Designing a minibinder against the anti-sigma F factor antagonist

The target was the anti-sigma F factor antagonist from Thermoanaerobacteraceae.

Target sequence: MGAKFSKKDSTLVVKIEGELDHHEAERVKRAIDEEYEKKSCKNMIFELKNLTFMDSSGIGVIIGRYKKVKNNGGKVAIVNANQHLKKVIEVSGLLRIIKCYNSLEEAIKDM

Starting binder: NNKDKDDEDDEDYKMFSKVFKKLQKIKKRILKRAKKRAGGGEESEERYKRIQEILQKIIAKIMTKLLEKFLKAQ

In silico complex, binder last:
């Protein structure tokens, strides 16, 4: 139920854990925005290994961050989503604009 | 001096979330009805799976078009 942050070069790695629903969406959004600006990052990777559930509010958080990062000239990726989350991501249309990887290492190579 | 685009961006992402939620509800309704009418058996399960796949593709197309509009409006 929260977000943890790390930086690799100019990429902010956002580890989202637990559930990302309408109760957490605004808090997680603000935390991501604060860290992204504070660390002067270019790119963003959503690490979803420990994310168990995501609804439409979670999709909105990702879309909003994609727009912000894209406007800053950066790239966005998703890593380690489970099969259920991959289906949610696919049906939401996100795969047209954000690539999913099976490891953080693979995503970093494309940044 | 009208309200600026920053407020509109927040509304747009919330709108994407609302549309996705509504489409998921509609999908659930259609699948529930399809399951009720099928009576069981292997043919009924294949048809249910097919309908599910079709609905997922339709929703993905709708959401993709909505995303494209959002990205263009910046």
């Amino acid at each position: 139920m929260g977000a943890k942050f790390s930086k690799k070069d100019s990429t902010l790695v956002v580890k989202i854990e637990g559930e990302l629903d309408h109760h957490e969406a605004e808090r997680v959004k603000r935390a991501i925005d604060e860290e992204y600006e504070k660390k002067s990052c270019k790119n963003m990777i959503f690490e979803l290994k420990n994310l168990t559930f995501m609804d439409s509010s979670g999709i909105g958080v990702i879309i909003g961050r994609y727009k912000k990062v894209k406007n800053n000239g950066g790239k966005v990726a998703i890593v380690n989503a489970n099969q259920h989350l991959k289906k949610v991501i696919e049906v939401s249309g996100l795969l047209r604009i954000i690539k999913c990887y099976n490891s953080l290492e693979e995503a970093i190579k494309d940044m | 001096n009208n309200k600026d685009k920053d407020d509109e961006d927040d509304e747009d992402y919330k709108m994407f979330s609302k549309v996705f939620k509504k489409l998921q509800k509609i999908k659930k309704r259609i699948l529930k009805r399809a399951k009720k009418r099928a009576g069981g058996g292997e043919e009924s399960e294949e048809r249910y799976k097919r309908i599910q796949e079709i609905l997922q593709k339709i929703i993905a197309k709708i959401m993709t078009k909505l995303l494209e509009k959002f990205l263009k409006a910046q």

All structures and binding outcomes here were computed predictions, not measurements.

The first variant made the change Gln24→Met in the binder's first helix, where glutamine had only grazed target Val91. It was predicted to associate with the target more readily than the starting design and became the running best. Methionine also just grazed Val91, so local contacts did not explain the gain.

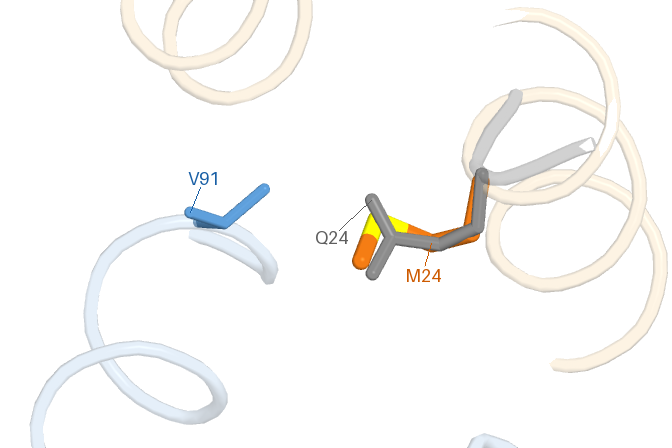
Gln24→Met near target Val91, with the old side chain gray, the new one orange and target residues blue. The close-ups each come from a single predicted structure, whose polar contacts are dashed; the text counts only contacts that most of the models share.

Next came Phe16→Met, Gln56→Leu, Thr64→Glu and Leu71→Lys. On the target, the phenylalanine had touched Ile59 and Ile63, the glutamine Lys87 and Val91, the threonine Arg96, and the leucine Ile97. This binder was predicted to stick far worse than the running best and was dropped. It could not be placed reliably; lost hydrophobic packing was a plausible cause, but no single change could be blamed.

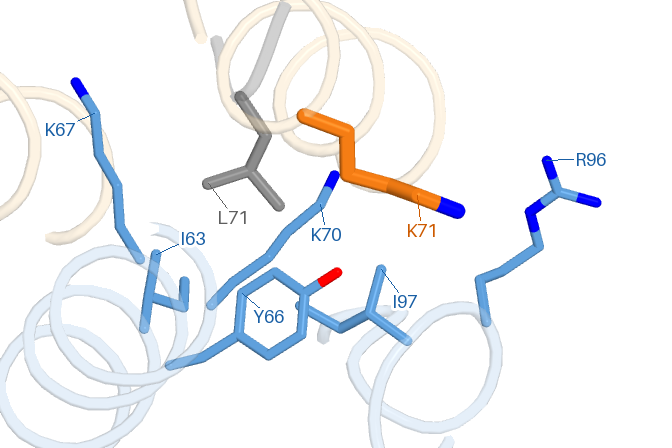
Leu71→Lys with target Tyr66, Lys67 and Ile97.

Another variant combined Tyr13→Leu, Phe20→Ile and Leu67→Arg. The tyrosine had met target Lys29, Gly60 and Gly64, the phenylalanine target Ser56, Ile59, Val88, Val91 and Ser92, and the leucine target Ile97. Predicted engagement was severely impaired, and the running best stood. No dependable binding arrangement emerged, perhaps because a broadly packed ring was lost while a charge arrived beside nonpolar surface.

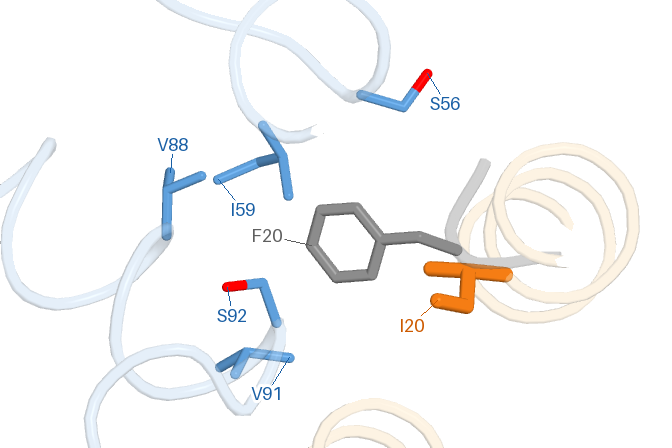
Phe20→Ile, overlaid on the earlier design's pose, with target Ser56, Ile59, Val88, Val91 and Ser92.

Lys21→Gly, Gln56→Glu, Ile59→Val and Glu68→Asp followed. The lysine had brushed target Ser56, the glutamine had hydrogen-bonded to target Lys87, the isoleucine had rested on target Val91, and the glutamate had paired with target Arg96. The set was classed as enhancing predicted affinity and was carried forward. Binder Glu56 now formed a salt bridge with Lys87, while the other positions kept their partners. The added charge pairing may have helped, though it was not tested alone.

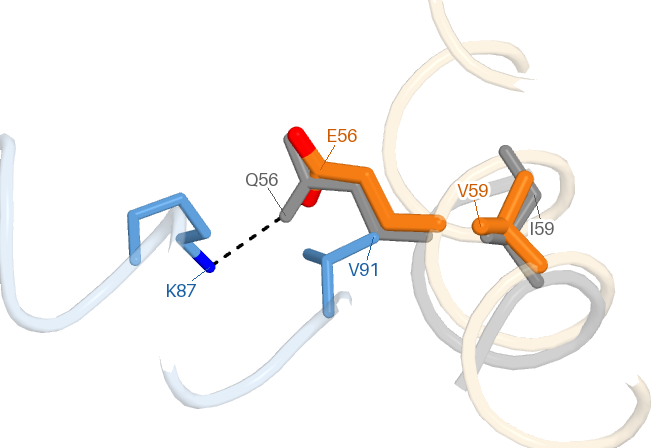
Gln56→Glu and Ile59→Val with target Lys87 and Val91.

Ala60→Arg replaced a small second-helix residue lying against target Val91. The variant was predicted to associate more readily and became the running best. Arginine kept that contact and formed a salt bridge with target Glu90, suggesting that its long side chain could both cover nonpolar surface and reach a neighboring charge.

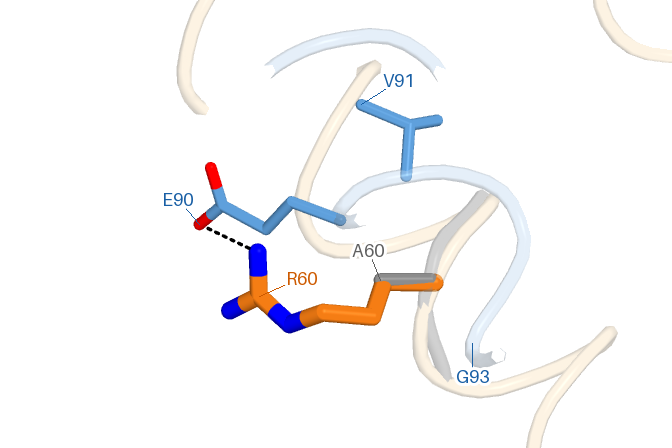
Ala60→Arg with target Glu90, Val91 and Gly93.

Tyr13→Ala, Lys35→Arg and Leu71→Met came together. The tyrosine had lain against target Lys29 and Gly64, the leucine against target Tyr66 and Ile97, and the lysine had no lasting partner. This binder was predicted to stick better than the running best and replaced it. Binder Ala13 only skimmed target Gly60, Ile63 and Gly64, the arginine stayed unengaged, and the methionine added target Lys67. Binder Asp9 also gained a hydrogen bond to target Asn71. The tyrosine ring thus appeared dispensable, although the source of the gain remained uncertain.

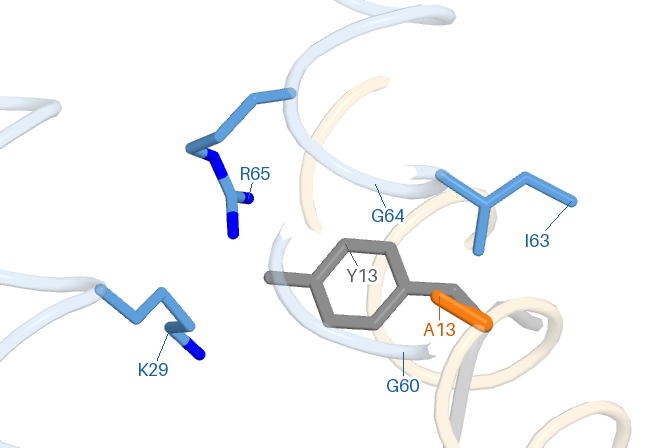
Tyr13→Ala with target Lys29, Gly60, Ile63 and Gly64.

The next variant carried Asp10→Phe, Phe20→Leu, Arg60→Ala and Phe70→Met. The aspartate had paired with target Lys29 and Arg65, and the arginine with target Glu90. Binder Phe20 had occupied the patch around target Val88, and binder Phe70 had touched target Ile63 and Lys67. Modelled engagement was greatly impaired, and the changes were discarded. Those salt bridges vanished, the leucine missed Val88, and the methionine made only glancing contact. Any of these losses could have contributed.

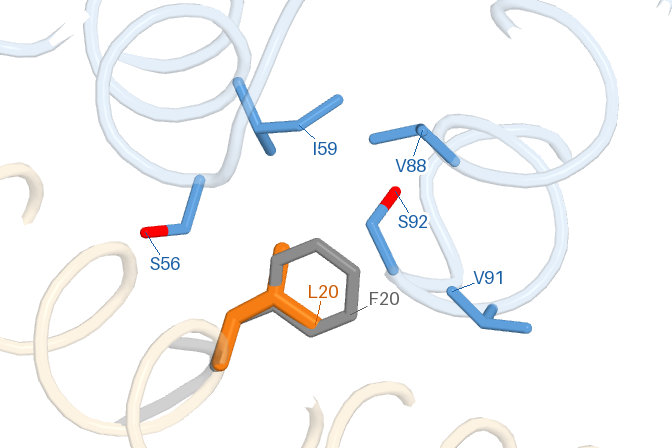
Phe20→Leu with target Ser56, Ile59, Val88, Val91 and Ser92.

Ser17→Lys, Arg60→Thr and Thr64→Tyr altered, respectively, a backbone hydrogen-bond partner of target Ser56, the partner of target Glu90, and a residue brushing target Gly93 and Arg96. Predicted affinity was roughly preserved, and the running best stayed. The lysine lay against target Ser56 and Ser57, the threonine hydrogen-bonded to the backbone of target Val91, and the tyrosine settled onto Gly93 and Arg96. These contacts may have offset the lost Glu90 bridge.

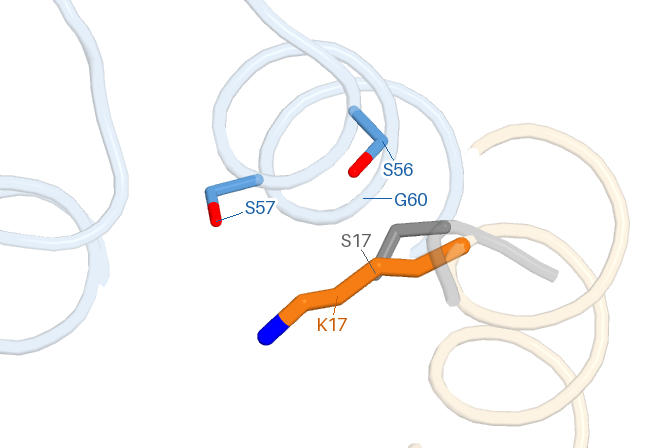
Ser17→Lys with target Ser56, Ser57 and Gly60.

Met63→Tyr changed a residue nestled against target Ser92. The variant was predicted to associate far less readily than the running best and was set aside. Tyrosine still met Ser92, but binder Phe16, Phe20 and Glu56 lost their packing against target Ile59, Val88 and Val91, respectively. The bulky, rigid ring probably disturbed a fit that flexible methionine allowed.

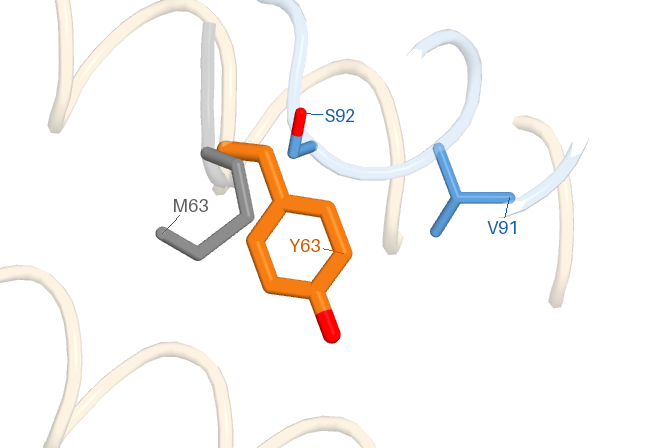
Met63→Tyr with target Val91 and Ser92.

Lys5→Gln changed a residue that had scarcely reached target Asn71. This binder was expected to stick about as well as the running best and was not adopted. Glutamine found no steady partner, consistent with a peripheral position.

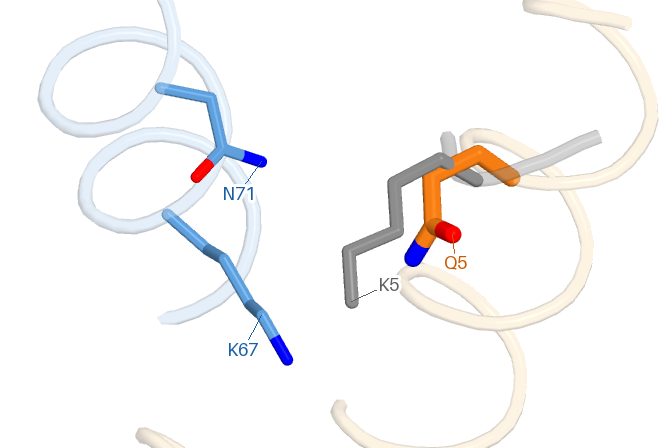
Lys5→Gln with target Lys67 and Asn71.

Lys5→Glu, Asp10→Gln, Ala13→Ile and Glu56→Gly were then combined. The lysine and alanine had lightly touched the target near Asn71 and Gly60, while the two acids had bridged to target Lys29, Arg65 and Lys87. Predicted engagement was impaired, so the running best remained. Isoleucine packed against target Gly60 and Gly64 and binder Glu5 had no stable contact, but those salt bridges were gone. Their loss plausibly outweighed the added packing.

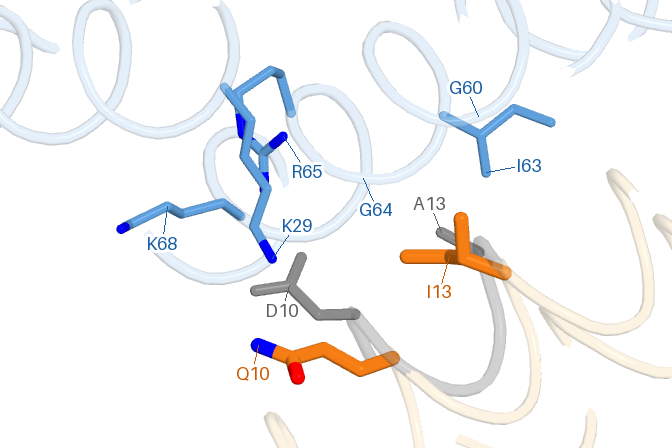
Ala13→Ile and Asp10→Gln with target Lys29, Gly60, Gly64 and Arg65.

Ser17→Ala was tried alone, at the residue sharing a backbone hydrogen bond with target Ser56. It was rated as approximately preserving predicted affinity and was not kept. The bond persisted, suggesting that the binder's serine hydroxyl was unnecessary.

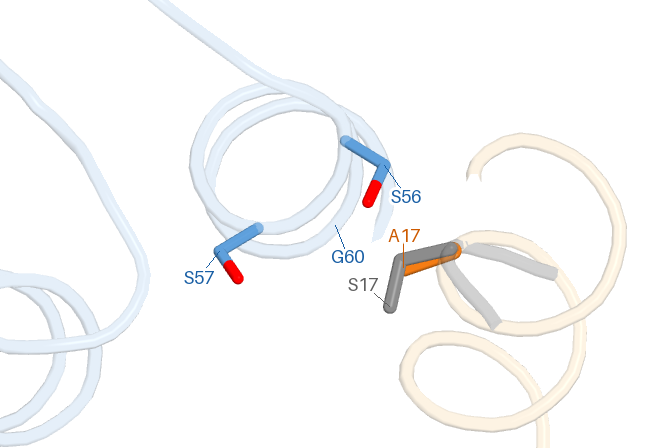
Ser17→Ala with target Ser56, Ser57 and Gly60.

Phe16→Lys, Glu56→Asp and Met63→Tyr followed. On the target, the phenylalanine had covered Ile59 and Ile63, the glutamate had met Lys87 and Val91, and the methionine Ser92. The variant was predicted to associate far less readily than the running best and was dropped. Its placement was too uncertain to assign contacts. Met63→Tyr had already been damaging alone, and a charge facing two isoleucines may have added to the cost.

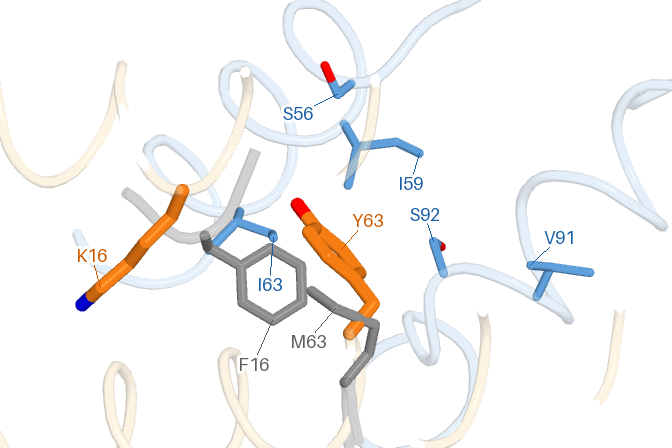
Met63→Tyr and Phe16→Lys with target Ile59, Ile63 and Ser92.

Another variant joined Asp10→Glu, Ser17→Ala, Thr64→Glu and Phe70→Val. The aspartate had paired with target Lys29 and Arg65 but sat near the like-charged target Asp33. The serine had bonded to target Ser56, the threonine had brushed target Gly93 and Arg96, and the phenylalanine had met target Ile63 and Lys67. Predicted engagement was enhanced, giving a new running best. Binder Glu10 kept its bridges without the close approach to Asp33, and binder Glu64 gained a bridge to Arg96. The alanine touched only lightly, and the valine retained Lys67. Better charge matching was a likely contributor, though neither glutamate was tested alone.

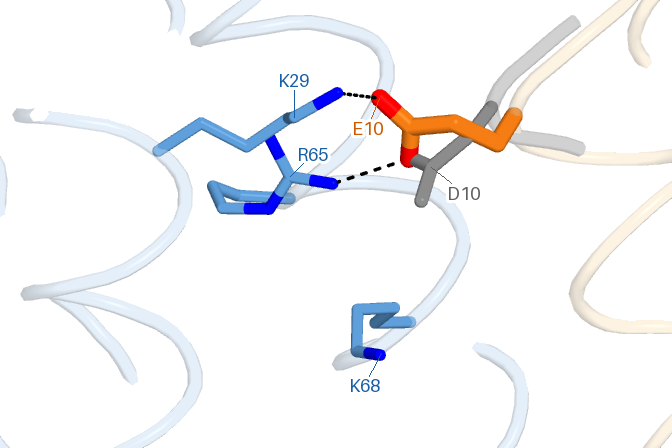
Asp10→Glu with target Lys29, Arg65 and Lys68.

Glu10→Ile, Glu64→Leu, Leu67→Ala and Asp68→Glu came next. Binder Glu10 had paired with target Lys29 and Arg65, the other two acids with target Arg96, and the leucine had contacted target Ile63, Leu94 and Ile97. The set was classed as sharply lowering predicted affinity and was rejected. No trustworthy pose resulted; removing charge pairs and hydrophobic bulk together was a plausible explanation.

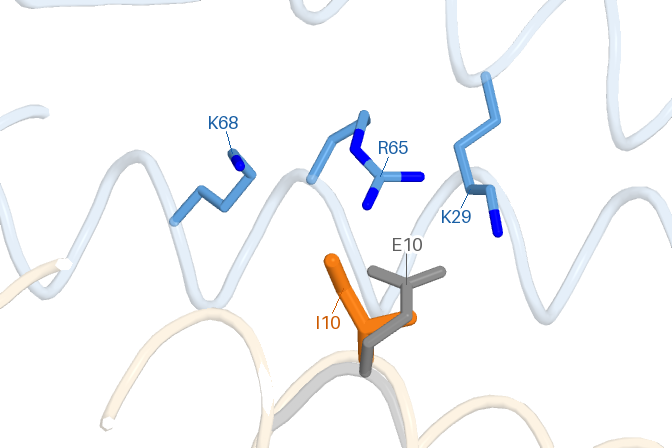
Glu10→Ile, overlaid on the earlier design's pose, with target Lys29, Arg65 and Lys68.

Asp9→Asn changed a residue salt-bridged to target Lys67 and hydrogen-bonded to target Asn71. This binder was predicted to stick about as well as the running best, which was retained. Asparagine hydrogen-bonded to Lys67 and packed against it, so a neutral polar group seemed sufficient here.

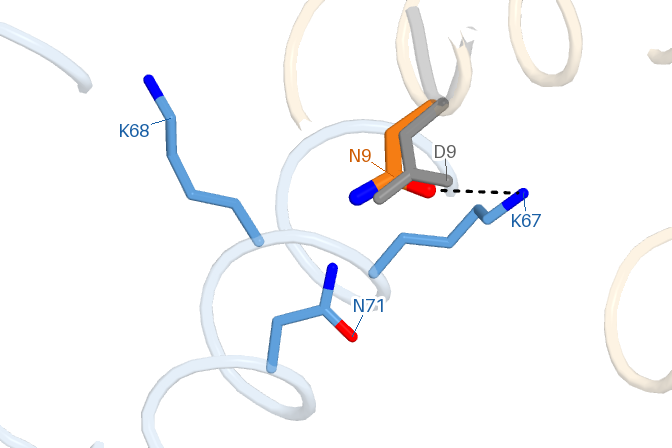
Asp9→Asn with target Lys67, Lys68 and Asn71.

The overall best was the variant that added Asp10→Glu, Ser17→Ala, Thr64→Glu and Phe70→Val to the changes already kept. It was predicted to bind far better than the starting design.

Final binder: NNKDKDDEDEEDAKMFAKVFGKLMKIKKRILKRARKRAGGGEESEERYKRIQEILEKIVRKIMEKLLDKVMKAQ

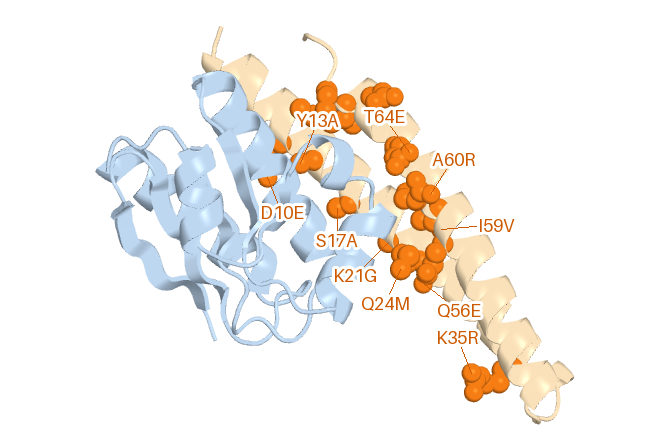
The final complex, with the target pale blue, the binder pale orange and side chains differing from the start as orange spheres.

The predictions favored a hydrophobic center of binder Phe16, Phe20, Val59, Met63 and Leu67, covering target Ile59, Ile63, Val88, Val91, Ser92, Leu94 and Ile97. Around it they favored acids at binder positions 10, 56, 64 and 68, facing target Lys29, Arg65, Lys87 and Arg96. Arginine was preferred to alanine at binder position 60, although its salt bridge to target Glu90 was absent from the final model. Binder positions 5, 9 and 17 tolerated substitution, and 13 and 70 accepted smaller residues. The predictions argued against tyrosine at binder position 63 and, on evidence from combined changes only, against replacing Phe16, Phe20 or Leu67 with smaller or charged residues or stripping the acids from positions 10, 56 and 64.